# Fitting a nanobody to Deinococcus LolA

This site on the outer membrane lipoprotein carrier protein LolA from Deinococcus poses a mixed chemical problem. Nonpolar side chains lie among lysines, arginines and exposed backbone groups, so a binder must cover greasy surface without stranding polar atoms that would otherwise bond to water.

Our binder is a 119-residue nanobody (VHH). None of its variants has been made or assayed; all structures and binding outcomes are computed.

Target sequence: MVAGLAQAATAQLSNLPLSVETSDSLLTLTPAAIQKIYPAQSRPEAVFLTNDKKVTMGFEWRQVSLKPSEVSGLVNQFPAVIKSQVAGLKTLTPKLVTIQGIPWAQFVYTLAGKNGDLRREMLVTSAQGRMLILNVDSSVKDYSANDLAVRTFVNGVKVSQ

Starting nanobody: EVQLVESGGGLVQPGGSLTLSCAASGSTFEDLTVAWYRQAPGKKRELVAGIDVNGRTKYMDSVKGRFTISRDNAKNSVYLQMNSLRAEDTAVYYCAALSEEDGILVLYWGQGTLVTVSS

Modelled complex:
């Protein structure tokens, strides 16, 4: 790839009901690397990273029923669950967003971290009647340094209904 | 990779006390956010107590004043002192630790230790 701005490309992800637009500014982990890094209980199906490797974007497609009509209600339901389950939670901002014409419940929260606050953005929607989750993980500082690349990726996610 | 081993579970009478320990080993992780979760039969796993990298603690309402979480970073260990135990505290208790390295956040779980509060 020649230096400079990379053109986005669409990719269908194996075993996931979605496609993404990728660029030279993103890396991906192999299934073998995912298996080594993540314990089975917390293992994403696919992981993308910014080139500096400071922000990860991981997908999980859970065996949990979720109809498209139920997605907006999660904005009111999940904050109590997150507050009760996340140790070290500092801030939590729930929001309903639209990505490629599909509603997603978004939960951006922060935690204390060793080298400054950590940021997790959890995006939840329905895909083929099952819960689809995208987690965007970083420190707050590293998210700020990479926000254009992250937002470009997230806004390019298309769900296969 | 972080490995967590819980110990200190057992059978105790109501009103009694137990101390749970969680020892961490594996890679060179320091100053993790560590928490105790519990799961009773037929119930969802719930956060009992947590301690973050700055030593700030959090407790579920039903255990406040009875349970105390503490950490010893030199020993890579976290403790849960459980006093005034009740039947409803019966559960498998799990230690969990949040690893943070270069944008990769992984929650590690121990295998659990059973606490039974019964006559």

Numbering runs sequentially along each chain, not by an antibody scheme. LolA residues are marked "target"; all others belong to the binder.

In the starting model, CDR3 reaches target I37, Y38, P39, K54 and T56, CDR1 and CDR2 meet target A112 to K114, and the framework lies against target S84, Q85 and A87. Each candidate mutates the running best, initially this design.

## Candidate 1: G103A/I104F/L107H

Is G103A/I104F/L107H expected to gain or lose affinity compared with the running best?

Prediction: It gains affinity and becomes the running best.

All these mutations sit in CDR3. I104 rests on target I37 and Y38, while the larger F104 ring also reaches target L29, L49 and T56. A103 trades glycine's backbone hydrogen bond to target T56 for packing against target K54, and D102 loses its salt bridge to that lysine. Where L107 only grazes target P39 and S42, H107 makes a backbone hydrogen bond to the serine. Wider nonpolar burial may help, but no single mutation can take the credit.

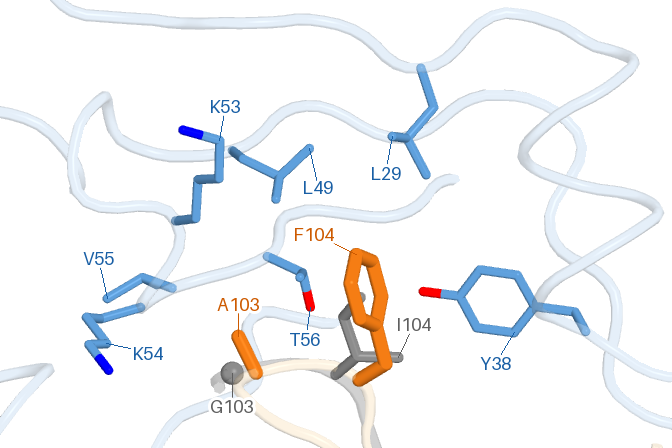
I104F and G103A near target L29, Y38, L49, K54 and T56, with old side chains gray, new ones orange and target residues blue. These views use one predicted model apiece and draw its polar contacts as dashes; the text counts only contacts that most of the models share.

## Candidate 2: H107L

Could H107L cost the binder some of its modelled grip on the target?

Prediction: Yes, the grip loosens greatly, and H107 stays.

H107 in CDR3 makes a backbone hydrogen bond to target S42. With leucine, the binder cannot be placed reliably, leaving no new contacts to read. Leucine has the same backbone groups and is present in the starting design, so the contacts do not explain the loss.

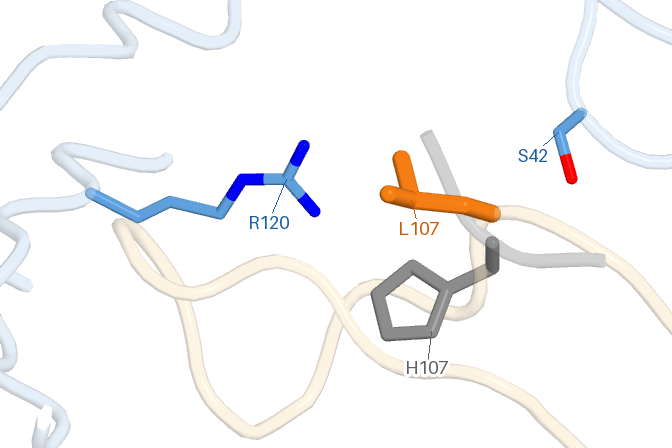
H107L laid onto the earlier design's pose, beside target S42 and R120.

## Candidate 3: K58E/E100F/H107L

Say we put K58E/E100F/H107L into the binder. Gain, loss, or no real change in computed binding?

Prediction: A large loss. The running best stands.

Beforehand, K58 in CDR2 bonds to the backbone of target K83. In CDR3, H107 bonds to target S42, while E100 lies against target G113, K114 and L118 and hydrogen-bonds to that lysine's backbone. The variant's placement is uncertain. A phenyl ring cannot replace glutamate as a hydrogen-bond partner, but H107L alone already brings a large predicted loss, so the other mutations cannot be judged.

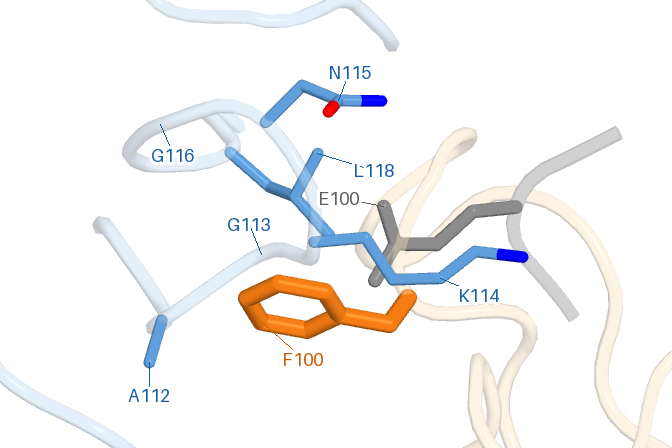
E100F laid onto the earlier design's pose, near target G113, K114 and L118.

## Candidate 4: A103G/F104I

How would you characterise the predicted effect of A103G/F104I on binding?

Prediction: Unfavourable, as binding suffers. Neither mutation is kept.

G103 gives up alanine's contact with target K54 and recovers the backbone bond to target T56. I104 touches target I37, Y38 and T56 but falls short of target L29 and L49, which phenylalanine reaches. The recovered bond plausibly fails to repay the lost nonpolar burial, although these CDR3 mutations are not separated.

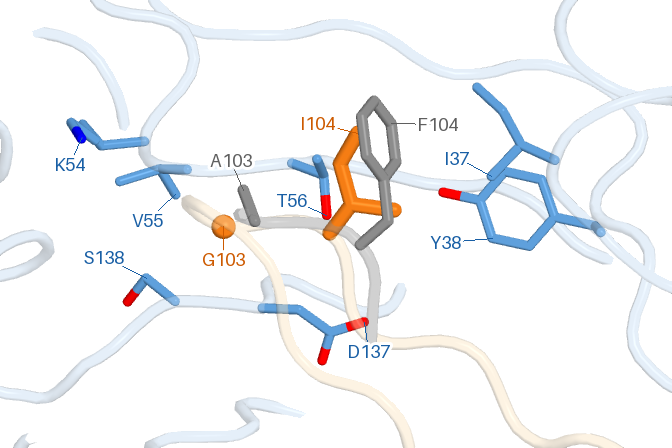
F104I and A103G among target I37, Y38, K54 and T56.

## Candidate 5: K58Y/E100W/V106Y

Is K58Y/E100W/V106Y predicted to be affinity-enhancing, affinity-reducing or affinity-neutral?

Prediction: Strongly affinity-reducing. The running best is unchanged.

Bulky aromatics replace K58 and E100, which both bond to target backbone, and V106, which sits in CDR3 against target Y38 and P39. No dependable binding arrangement emerges. Crowding or lost polar contacts could be responsible, but the cause is unresolved.

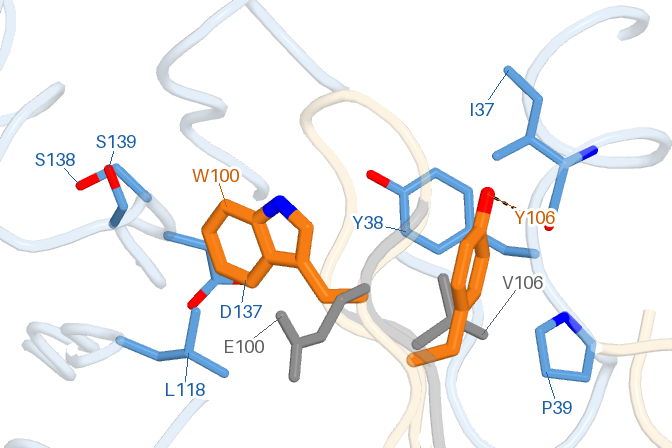
E100W and V106Y with target Y38, P39, L118 and D137.

## Candidate 6: K58E

Does K58E gain or lose computed affinity relative to the running best?

Prediction: It gains affinity and is carried forward.

At this CDR2 position, lysine bonds to the backbone of target K83. Glutamate instead bonds to the backbone of target G88 and rests against target A87, while framework L47 loses its packing against target S84. Lysine donates hydrogen bonds and glutamate accepts them, so this target loop may offer an acceptor the better geometry. A negative charge may also suit a stretch flanked by target K83 and K90.

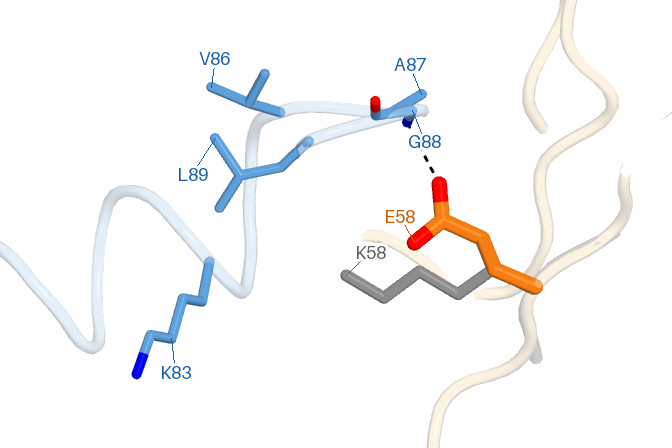
K58E beside target K83, A87 and G88.

## Candidate 7: F104Q

Could F104Q weaken the binder's predicted hold?

Prediction: Yes, the hold loosens sharply. F104 stays.

Glutamine keeps contact with target I37 and T56 but loses target L29, Y38 and L49. Elsewhere in CDR3, backbone hydrogen bonds appear from A103 to target T56 and from L105 to target R120, apparently without compensating. Because this mutation comes alone, it is good evidence that the largely nonpolar patch prefers a ring to a flexible amide, which is costly to remove from water.

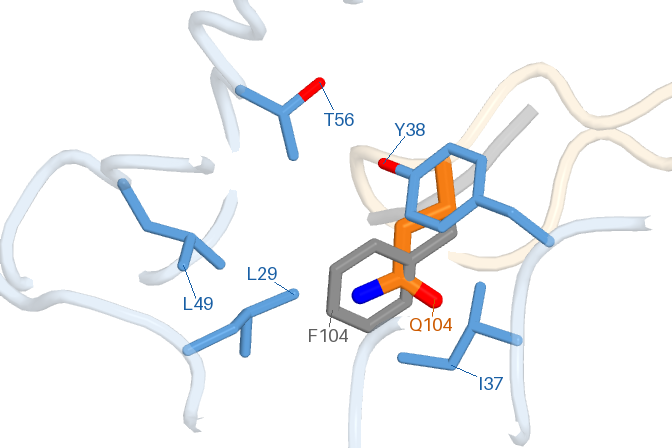
F104Q among target L29, I37, Y38, L49 and T56.

## Candidate 8: D31E/F104W/H107S

Suppose the binder carries D31E/F104W/H107S. Should we expect a gain, a loss or no real change in binding?

Prediction: A large loss, and nothing is carried forward.

In CDR1, E31 touches target K114 as aspartate does. In CDR3, W104 meets the same target residues as phenylalanine, and S107 preserves the backbone bond to target S42. These unchanged partners do not explain the result. Tryptophan's larger ring might fit awkwardly, but either other mutation could contribute.

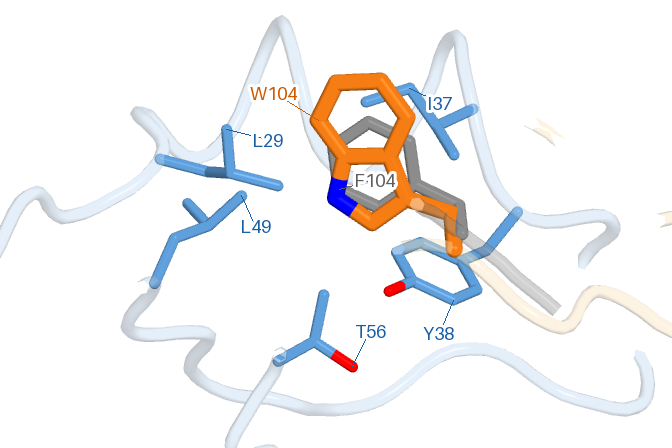
F104W among target L29, I37, Y38, L49 and T56.

## Candidate 9: E58N/F104V

What effect does E58N/F104V have on modelled binding?

Prediction: A very unfavourable one. The running best remains.

N58 merely brushes target V86 and G88, losing glutamate's hydrogen bond and its contact with target A87. The short V104 retains only target I37 and Y38 from the ring's patch. Further along CDR3, V106 loses target Y38, H107 its bond to target S42, and Y108 its contact with target P39. This suggests a less securely seated loop, though either mutation may be involved.

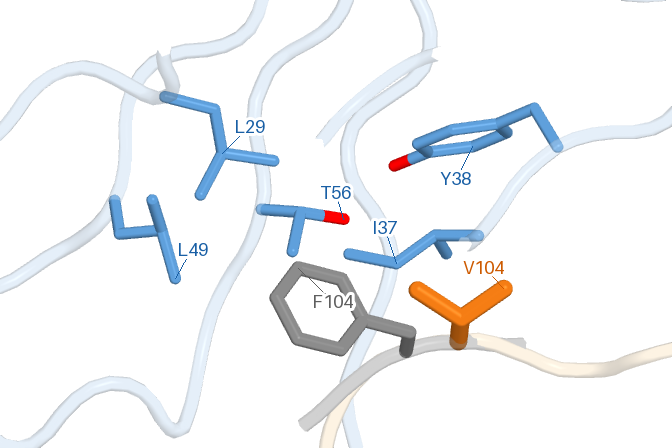
F104V with target L29, I37, Y38, L49 and T56.

## Candidate 10: A103G/H107L

Would you expect A103G/H107L to enhance affinity, reduce it or leave it alone?

Prediction: Affinity-enhancing. This becomes the running best.

In place of alanine's packing against target K54, G103 makes backbone hydrogen bonds to target T56 and to the backbone of target K53. D102 regains its salt bridge with target K54, and L107 keeps the backbone bond to target S42.

Glycine's flexibility may let CDR3 settle closer here. Yet H107L fares badly in candidate 2, which has A103 and K58, and A103G accompanies a predicted loss in candidate 4, which lacks F104. Their effects seem to depend on the surrounding sequence.

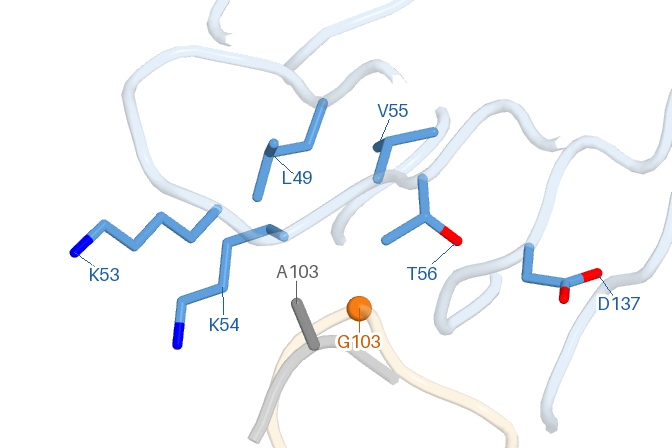
A103G beside target K53, K54 and T56.

## Candidate 11: N54L/E58D/F104R

Compared with the running best, does N54L/E58D/F104R gain or lose predicted affinity?

Prediction: It loses a great deal and is set aside.

In the running best's CDR2, N54 scarcely reaches target A112 and E58 bonds to the backbone of target G88. The variant has no trustworthy docking position. Arginine would bring a charge into the nonpolar patch that F104 covers, and the shorter aspartate might miss glutamate's bond, but neither effect is isolated.

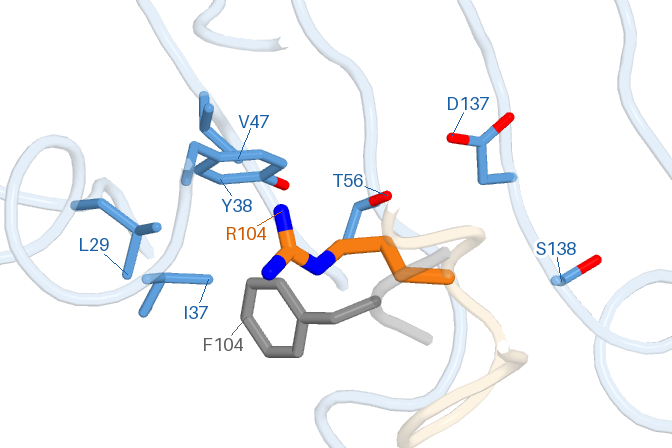
F104R laid onto the earlier design's pose, near target L29, I37, Y38 and T56.

## Candidate 12: E58L/V106E

Might E58L/V106E cost the binder some of its computed grip?

Prediction: Yes, the grip loosens severely. Both mutations are dropped.

Leucine's side chain cannot make the bond from E58 to target G88. Glutamate at 106 would put a carboxylate where valine nestles against the rings of target Y38 and P39. Both are plausible mismatches, though the modelled complex is too uncertain to confirm either.

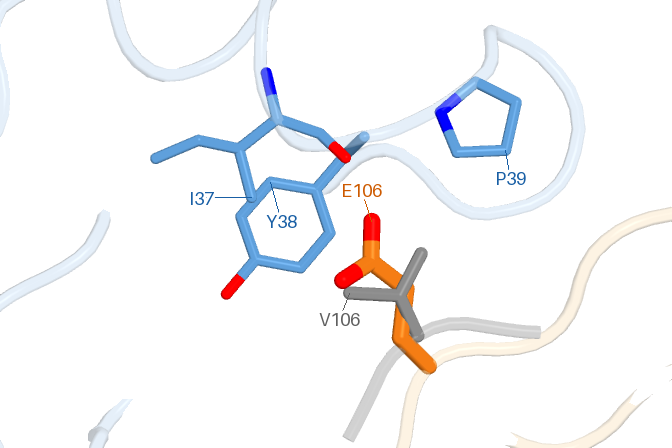
V106E laid onto the earlier design's pose, beside target I37, Y38 and P39.

## Candidate 13: L107V

Say we introduce L107V. Gain, loss, or no real change in predicted binding?

Prediction: No real change. The running best keeps L107.

Leucine and valine both support the backbone hydrogen bond from CDR3 to target S42. Since that contact uses the binder's main chain, a smaller nonpolar side chain probably sacrifices little in this setting.

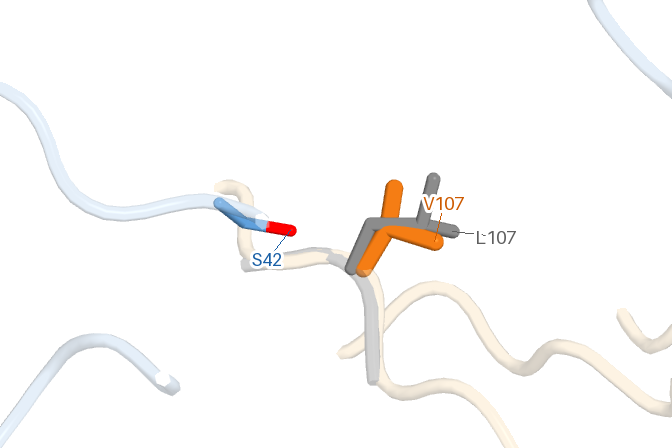
L107V beside target S42.

## Candidate 14: D31I/N54L/V106I

How would you describe the expected effect of D31I/N54L/V106I on binding?

Prediction: Unfavourable, as binding suffers badly. The running best holds.

Before mutation, D31 touches target K114, N54 skims target A112, and V106 lies against target Y38 and P39. Afterwards, the binder's position is unresolved. Removing an acid beside a lysine, losing a polar CDR2 residue or enlarging the valine could each matter, and this candidate cannot distinguish them.

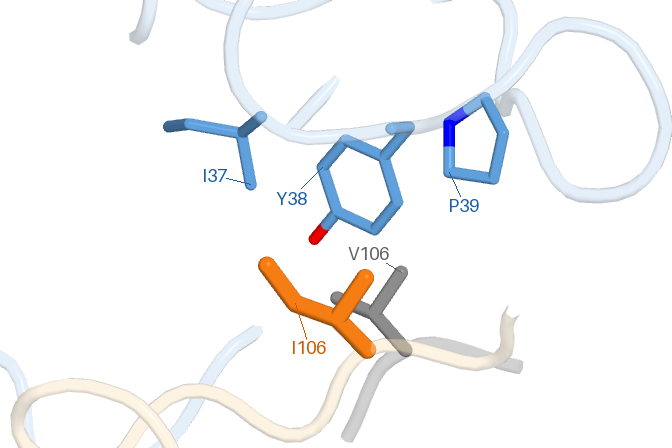
V106I laid onto the earlier design's pose, beside target I37, Y38 and P39.

## Candidate 15: V53I/G103L/F104V

Which predicted category fits V53I/G103L/F104V: affinity-enhancing, affinity-reducing or affinity-neutral?

Prediction: Affinity-reducing by a wide margin. No mutation is retained.

In the running best, V53 in CDR2 rests on target A112 and G113, G103 bonds to target K53 and T56, and F104 covers the nonpolar patch. The variant yields no reliable complex. Leucine may restrict a backbone shape that glycine allows, and valine lacks phenylalanine's reach, but each mutation's share is unknown.

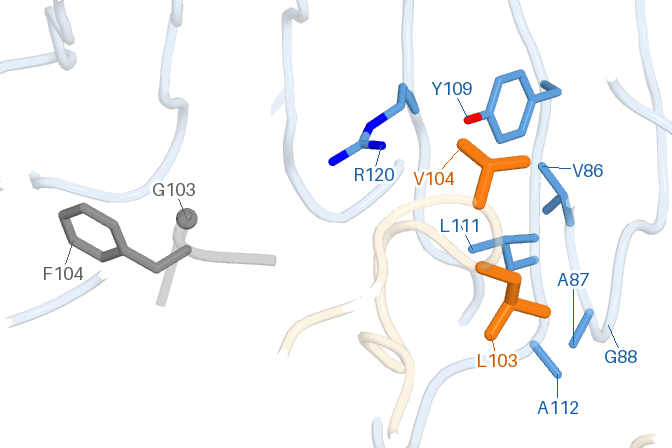
F104V and G103L laid onto the earlier design's pose, with target V86, A87, L111, A112 and R120 drawn.

## The overall best

Candidate 10 ranks highest, with this sequence: EVQLVESGGGLVQPGGSLTLSCAASGSTFEDLTVAWYRQAPGKKRELVAGIDVNGRTEYMDSVKGRFTISRDNAKNSVYLQMNSLRAEDTAVYYCAALSEEDGFLVLYWGQGTLVTVSS

It differs from the start only by K58E/I104F, since positions 103 and 107 return to their starting residues. It is predicted to bind far better than the start, and its interface is modelled with confidence.

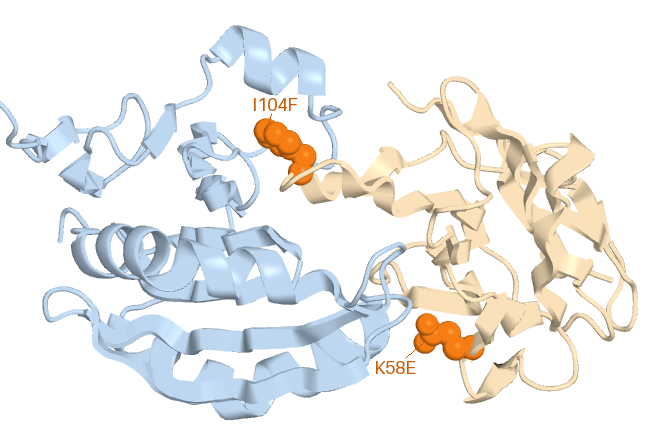
The whole final complex, with the target pale blue, the binder pale orange and the K58E and I104F side chains as orange spheres.

## What this target wants from a binder

The predictions favour phenylalanine at 104, spanning target L29, I37, Y38, L49 and T56. Glutamine alone is strongly disfavoured there, and candidates that replace the ring with isoleucine, valine, tryptophan or arginine also fall behind, though always alongside other mutations. At 58, they favour glutamate over lysine, accepting a hydrogen bond from the backbone of target G88.

The favoured CDR3 pairs glycine at 103, bonded to target K53 and T56, with leucine or valine at 107, and keeps the salt bridge from D102 to target K54. It retains E100 against target K114 and the compact V106 against target Y38 and P39, although neither is varied alone. Framework Y37, R45 and L47 add hydrogen bonds to target S84 and Q85.

The predictions argue against L107 combined with A103 and K58. More tentatively, they discourage charge at 104 or 106, bulk at 100, 103 or 106, and replacing several polar interface residues with greasy ones.